# Reading a nanobody interface, trial by trial

The starting design is a 125-residue nanobody (VHH) that sits against a DUF4176 domain-containing protein from Bacillales, mainly through its CDR2 and CDR3 loops. Every structure and change in binding here comes from computation, with nothing measured at the bench.

Target sequence: MRNWFSAGLLMYVLLVGCTQKETSDTATEVGDELLPIGSVVITDIVEAEVMIYGRKQIRDDNEEVTYDYVAVPYPHGMISTDYNVFFYQDNIQEVIFKGYESDEEYEFREFLKEHFD

Starting nanobody: QVQLVESGGGSVQAGGSLRLSCAASGSLDDFAVVGWFRQAPGKEREGVAALYVLVDMKYYANSVKGRFTVSLDNAKNTVYLQMNSLKPEDTALYYCAARRPNSGYSNPFGGYAYWGQGTQVTVSA

Predicted starting complex, target first:
């Protein structure tokens, strides 16, 4: 992740200063910032709306791969680990609802970027 | 002692369609996931599609996304795999499999304990 992101993602950056013009560098129109937990998204991984409840997580089949998110089916919530959906930022197609953002969430978001970047 | 029986295999020309069925002898509600797998001669078995029974959530391997559809008929206790736009590369023995709840697996294609005997799909050029 670190190897390509430092250069490639920066070329996408919002270019018009104070005016918001979302570029289509990705299919999602989602920026590079990790979404807060509680966010509900549509992904290209599964046919379902999912709610994010974890970030920078490892799945059972490969401890060397860190996913950006783990989520549960919406509106069902946590049923069991069977229903966990793991995915990357680039898999997000649409953000239906953005979760709660606080100073503490922002600080933890920065910690995750620094520790798992 | 749950048994899974696949049917609907056959031979078709490229571009054709087939619908596979997976009938369960016990209730599919006892499982978290029903998966379709395939194995071509000389290749390892690979996951194709997974249907999460309780929530009707579906996962597809990239090689079949947009062409294959998995679905559940609760009344018939049967899972289907609709295969459209078939390619010669889809030629394989197709298996239905099931995973019990609380298996400890989050991988869509891991932890399957119950397997059918397979149905052959052959796609000619």
């Amino acid at each position: 992740m670190r190897n390509w992101f430092s250069a490639g993602l920066l070329m996408y950056v919002l270019l018009v200063g104070c005016t918001q013009k979302e570029t289509s560098d990705t299919a999602t129109e989602v920026g590079d910032e990790l979404l807060p937990i509680g966010s509900v998204v549509i992904t290209d991984i599964v046919e379902a709306e999912v709610m994010i409840y974890g970030r920078k997580q490892i799945r059972d089949d490969n401890e060397e791969v860190t996913y950006d998110y783990v989520a549960v089916p919406y509106p069902h919530g946590m049923i069991s680990t069977d229903y966990n959906v793991f995915f990357y930022q680039d898999n997000i197609q649409e953000v239906i609802f953005k979760g709660y953002e606080s100073d503490e969430e922002y600080e933890f978001r920065e910690f995750l970027k620094e520790h798992f970047d | 002692q749950v048994q899974l029986v696949e049917s609907g295999g056959g031979s078709v020309q490229a571009g054709g369609s087939l619908r596979l069925s997976c009938a369960a002898s016990g209730s599919l509600d006892d499982f978290a996931v029903v998966g379709w797998f395939r194995q071509a001669p000389g290749k390892e078995r690979e996951g194709v599609a997974a249907l999460y029974v309780l929530v009707d959530m579906k996962y597809y391997a990239n090689s079949v996304k947009g062409r294959f559809t998995v679905s559940l008929d609760n009344a018939k206790n049967t899972v289907y795999l609709q295969m459209n736009s078939l390619k010669p590369e889809d030629t394989a023995l197709y298996y239905c499999a099931a995973r019990r709840p609380n298996s400890g697996y989050s991988n869509p294609f891991g932890g399957y304990a119950y397997w059918g005997q397979g149905t052959q799909v052959t796609v000619s050029a």

Numbering runs sequentially along each chain and follows no antibody scheme. In CDR2, Tyr52, Leu54, Val55 and Met57 gather around the target's helical Tyr83, while Tyr59 rests on target Ile45 and Val46. CDR3 is more polar: Arg99 forms a salt bridge with target Asp82, Asn102 and Ser103 hydrogen-bond to that same aspartate, and Ser106 and Asn107 hold the target loop from Arg59 to Asp61.

A script chooses the substitutions, applying each trial to the best design so far.

## 1. Is p.Leu54Ile an improvement over the starting design?

No, it is predicted to be on par, so Leu54 stays. This CDR2 leucine lies against target Ile79 and Tyr83, whereas isoleucine, which branches closer to the backbone, only grazes Tyr83. That packing seems to contribute little.

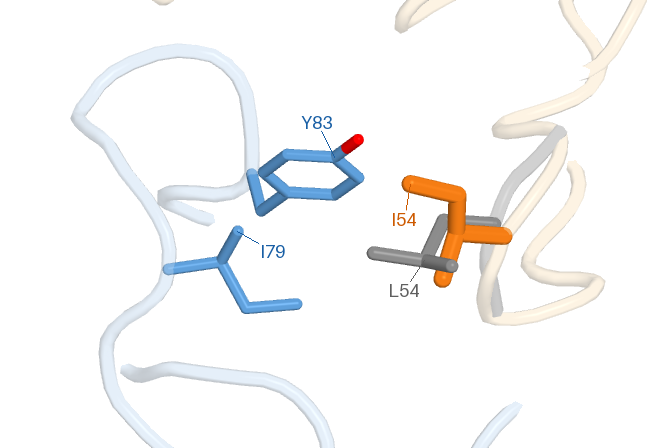
p.Leu54Ile beside target Ile79 and Tyr83, with the old side chain gray, the new one orange and target residues blue. These views use one predicted model apiece and draw its polar contacts as dashes; a bond that most other predictions lack is treated as absent in the text.

## 2. What does p.Asp56Asn do to binding?

Predicted binding becomes stronger, and Asn56 is carried forward. Both side chains merely brush target Glu47, and the binder's Met57 actually loses its contact with target Tyr83. The contacts don't explain the gain, though removing a negative charge near a glutamate may ease repulsion.

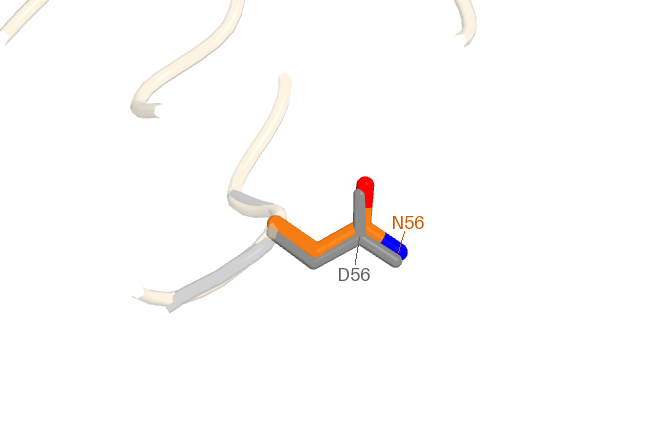
p.Asp56Asn, with no target residue near enough to draw.

## 3. Does p.Tyr52Lys + p.Lys58Gly damage the interface?

Yes, predicted binding suffers badly, and the pair is dropped. The variant has no reliable modelled pose. Previously, Tyr52 leaned on target Tyr83, and Lys58 shared a backbone hydrogen bond with target Glu47. Lysine removes an aromatic ring and glycine may loosen the backbone, so either could be responsible.

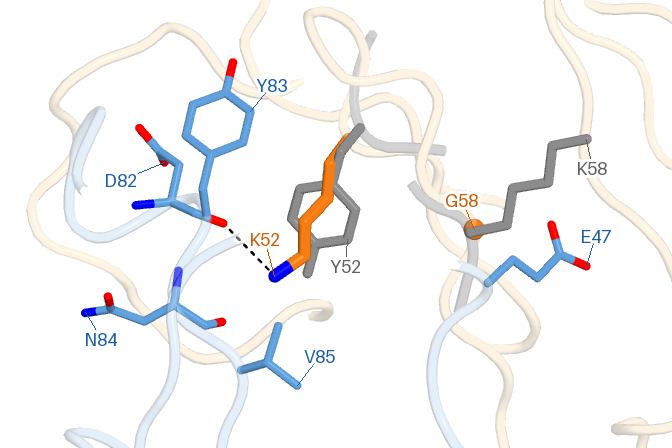
p.Tyr52Lys + p.Lys58Gly with target Glu47, Asp82, Tyr83, Asn84 and Val85.

## 4. Does p.Tyr59Pro + p.Ser103Tyr help, or is it a liability?

It is predicted to be a large liability and is not kept. Proline retains Tyr59's contact with target Val46 but misses Ile45. In CDR3, Tyr103 rests on target Ser80, giving up the serine's hydrogen bond to Asp82. The binder's Arg99 also loses its bond to the Asp82 backbone. A few contacts appear elsewhere, but they apparently cannot offset changes to both loops.

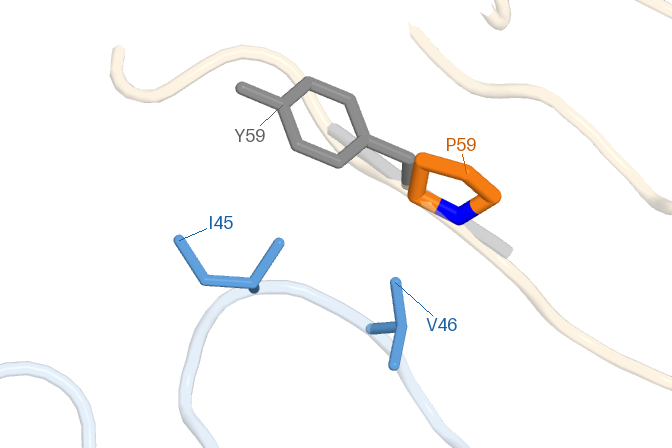
p.Tyr59Pro beside target Ile45 and Val46.

## 5. Does p.Tyr52Lys + p.Val55Leu improve on the best design so far?

No, the prediction is a long step backward, and both are discarded. Lys52 still touches target Tyr83 and adds hydrogen bonds to the backbone of target Asp82 and Asn84. Leu55 keeps valine's contacts with target Pro73, His76 and Tyr83 while also reaching Ile79.

However, the binder's Arg99 and Ser103 each lose a hydrogen bond to target Asp82, and its Met57 leaves target Val85. The new side chains may be making their contacts at their neighbors' expense.

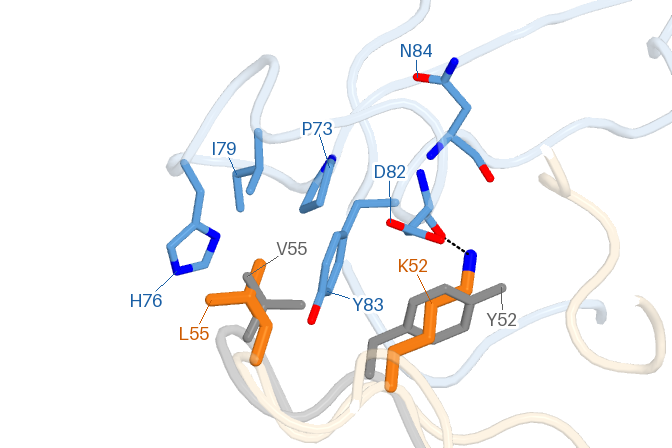
p.Tyr52Lys + p.Val55Leu among target Pro73, His76, Ile79, Asp82, Tyr83 and Asn84.

## 6. How does p.Leu54Thr affect binding?

Predicted binding is essentially unchanged, and Leu54 remains. Threonine exchanges leucine's packing on target Ile79 and Tyr83 for a hydrogen bond to Tyr83. Nearby, the binder's Tyr52 replaces Arg99 in bonding to the target's Asp82 backbone. With isoleucine also neutral, position 54 looks tolerant.

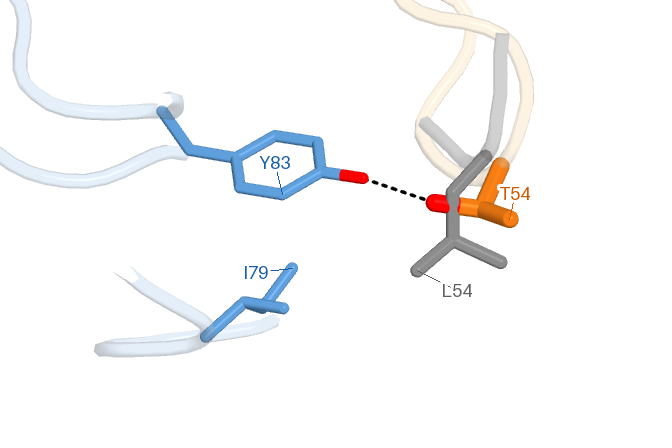
p.Leu54Thr beside target Ile79 and Tyr83.

## 7. Does p.Tyr52Asn + p.Asn107Ala harm binding?

Yes, binding is predicted to suffer, so neither is retained. Asn52 still meets target Tyr83 and gains a bond to the Asp82 backbone, but it has no ring to offer. Ala107 preserves the packing on target Arg59 and Asp61 and the backbone bond to Asp60, yet loses the hydrogen bond to Asp61. Either loss could matter, and new bonds from the binder's Tyr59 and Ser106 to target Asn84 don't appear to compensate.

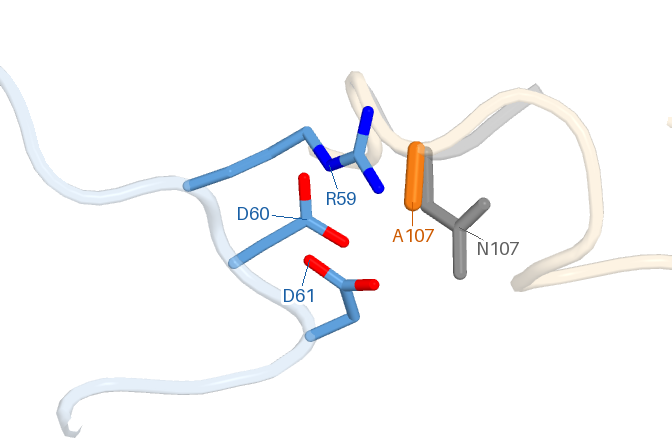
p.Asn107Ala beside target Arg59, Asp60 and Asp61.

## 8. Is p.Arg100Glu a benefit or a liability?

Neither: it is computed to be neutral and is not adopted here. Reversing a charge near target Asp82 sounds risky, but this CDR3 position makes only glancing contact as either arginine or glutamate. It probably lies too far out for its charge to matter much.

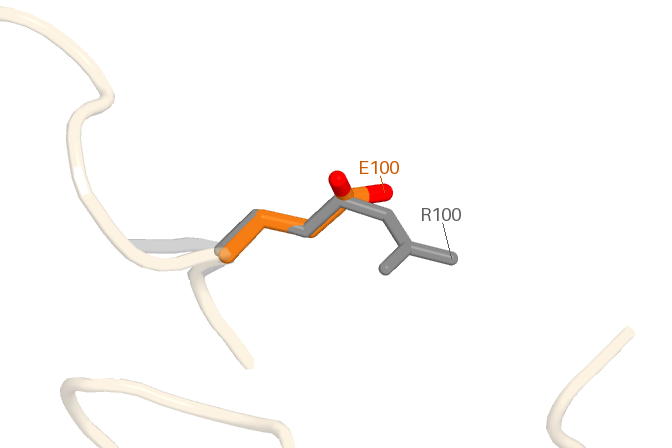
p.Arg100Glu, with no target residue within drawing range.

## 9. Is p.Asn56Arg + p.Tyr59Glu better than the best design so far?

No, it is predicted to be far worse and is set aside. No dependable pose emerges. Arginine might seem a good partner for target Glu47, which Asn56 skims, but Glu59 puts a charge where tyrosine covered the hydrophobic target residues Ile45 and Val46. That mismatch is a plausible cause, although the two effects can't be separated.

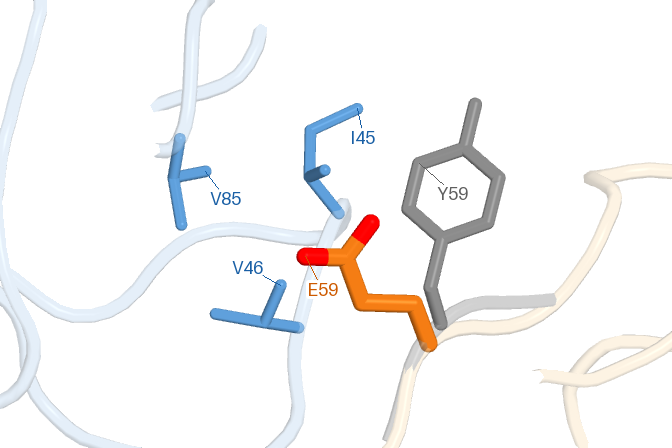
p.Tyr59Glu near target Ile45, Val46 and Val85.

## 10. What follows for binding from p.Val55His + p.Tyr105Glu?

Predicted binding becomes much weaker, with no trustworthy pose, and the pair is rejected. Val55 fits against target Pro73, His76 and Tyr83, where histidine may be too bulky. Tyr105 lightly touches target Asp60, Thr81 and Asp82, so a glutamate there could be repelled by the two acids.

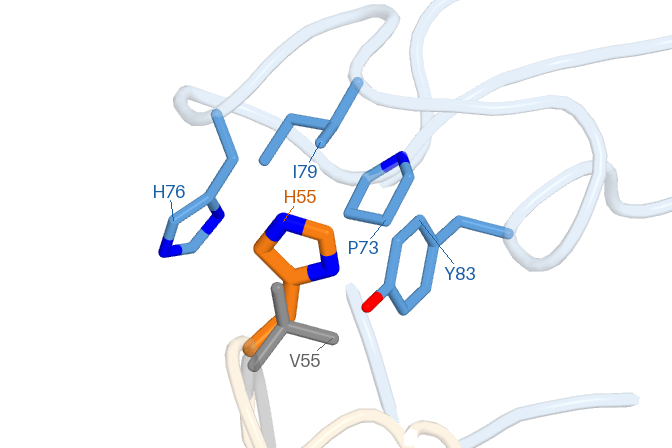
p.Val55His among target Pro73, His76, Ile79 and Tyr83.

## 11. Does p.Arg99Tyr + p.Pro108Trp weaken the interface?

Yes, the modelled interface suffers severely, and neither substitution goes forward. The binder's placement becomes uncertain. Tyrosine cannot reproduce Arg99's salt bridge to target Asp82. Tryptophan replaces a proline that only brushed target Arg59 but may have shaped CDR3. Lost charge pairing and added bulk are both credible explanations.

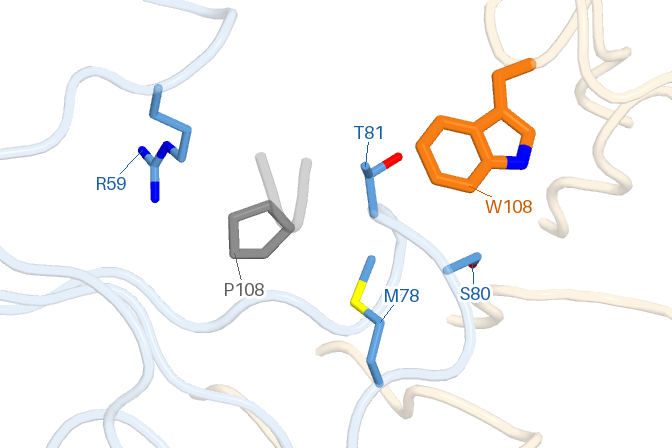
p.Pro108Trp, laid onto the earlier design's pose, near target Arg59, Met78, Ser80 and Thr81.

## 12. Does p.Val55Thr + p.Tyr105Thr aid binding or hinder it?

It improves predicted binding, and both threonines are carried forward. Thr55 is about valine's size and keeps its contacts with target Pro73, His76 and Tyr83. Thr105 replaces tyrosine's faint contacts with a hydrogen bond to target Asp60.

Elsewhere in the binder, Met57 regains target Tyr83, Ala32 leaves target Asp82, and Tyr52 takes over from Arg99 at the Asp82 backbone. Thr105's new bond is an appealing explanation, but neither substitution is tested alone.

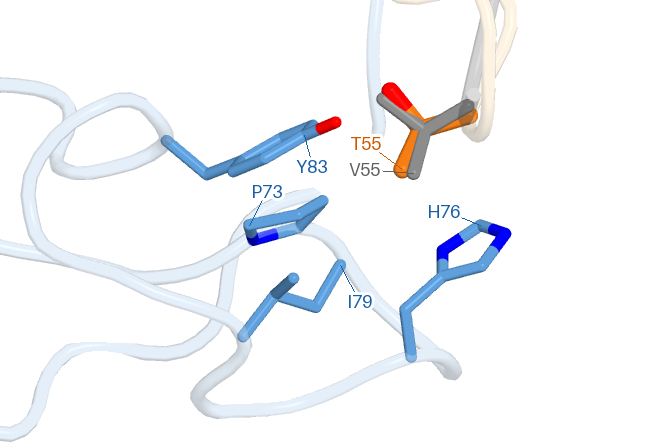
p.Val55Thr among target Pro73, His76, Ile79 and Tyr83.

## 13. Is p.Val53Pro an advance on the best design so far?

Yes, it is a predicted improvement, and Pro53 is kept. Neither valine nor proline makes lasting contact with the target, although Ala32 in the binder's CDR1 returns to target Asp82. The effect is presumably indirect: proline restricts the backbone and may hold CDR2 in a useful shape.

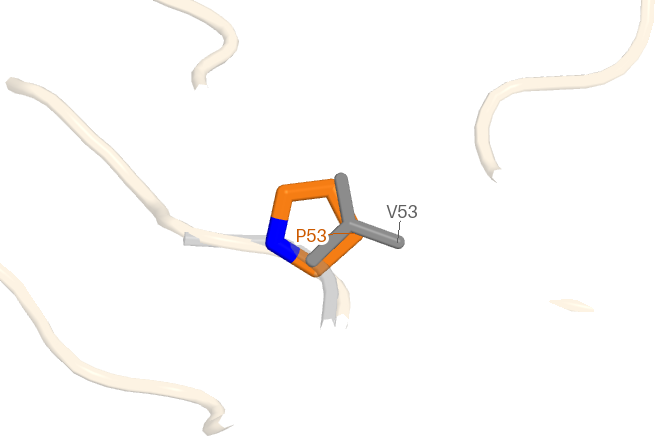
p.Val53Pro, with no target residue close enough to show.

## 14. What effect does p.Arg100Glu have in this newer background?

Predicted binding stays about the same, so the best design so far keeps Arg100. As in trial 8, both side chains just skim target Asp82. The intervening substitutions don't seem to have made this position more sensitive.

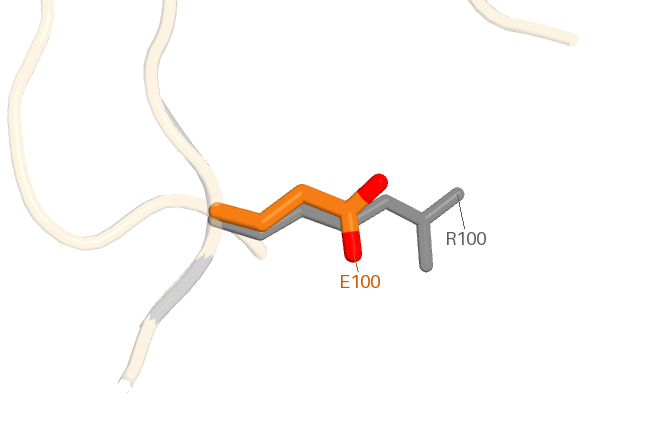
p.Arg100Glu in the newer background, with no target residue near enough to draw.

## 15. Does p.Arg100Glu + p.Gly110Leu hurt binding?

No, binding is predicted to benefit, and both are kept. Glu100 still hardly reaches target Asp82. Gly110 had no stable contact, whereas Leu110 packs against target Asp61, extending CDR3's hold on that loop. Since p.Arg100Glu alone is neutral in this same background, the leucine probably supplies the gain.

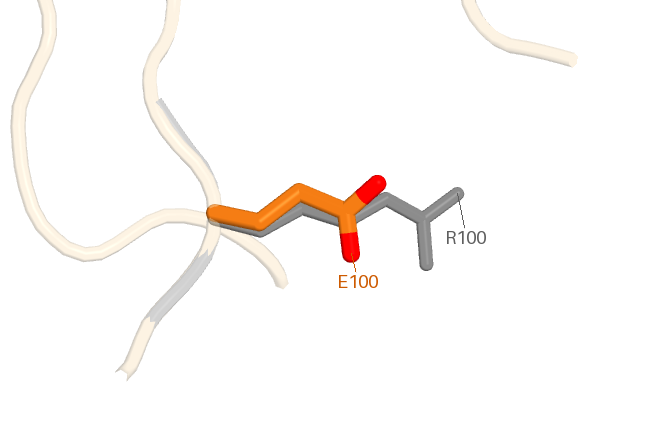
p.Arg100Glu, with the old binder laid onto the new pose and no target residue close enough to draw.

## The resulting design

The best design overall comes from trial 15 and carries p.Val53Pro + p.Val55Thr + p.Asp56Asn + p.Arg100Glu + p.Tyr105Thr + p.Gly110Leu. It is predicted to bind far better than the start, with a confidently modelled interface.

Final sequence: QVQLVESGGGSVQAGGSLRLSCAASGSLDDFAVVGWFRQAPGKEREGVAALYPLTNMKYYANSVKGRFTVSLDNAKNTVYLQMNSLKPEDTALYYCAAREPNSGTSNPFLGYAYWGQGTQVTVSA

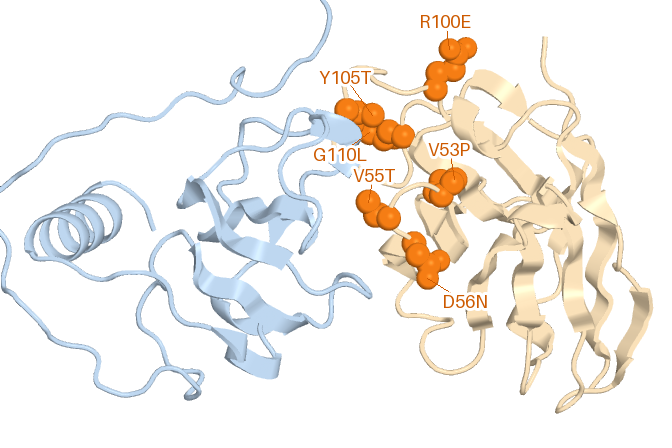
The whole final complex, with the target pale blue, the binder pale orange and side chains that differ from the start as orange spheres.

## What this target wants from a binder

Around target Tyr83 and the nearby hydrophobic residues, the predictions favor close packing from CDR2. That means aromatic Tyr52 on Tyr83, a compact side chain at binder position 55 against Pro73 and His76, Met57 across Val46, Ala48 and Val85, and Tyr59 over Ile45 and Val46. Behind these contacts, proline at binder position 53 and uncharged asparagine at 56 are each favored.

At the target's acidic residues, the predictions favor CDR3 partners that are mostly polar. Arg99 supplies a positive charge for Asp82, Thr105 and Ser106 hydrogen-bond to Asp60, and Asn107 bonds to Asp61, with Leu110 adding packing there. Binder positions 54 and 100 tolerate the alternatives tried.

The predictions argue against replacing the binder's Tyr52, Tyr59 or Arg99, enlarging its residue 55, or placing an acid at 105. Each of these warnings comes from paired substitutions, so the blame on any single position remains an inference.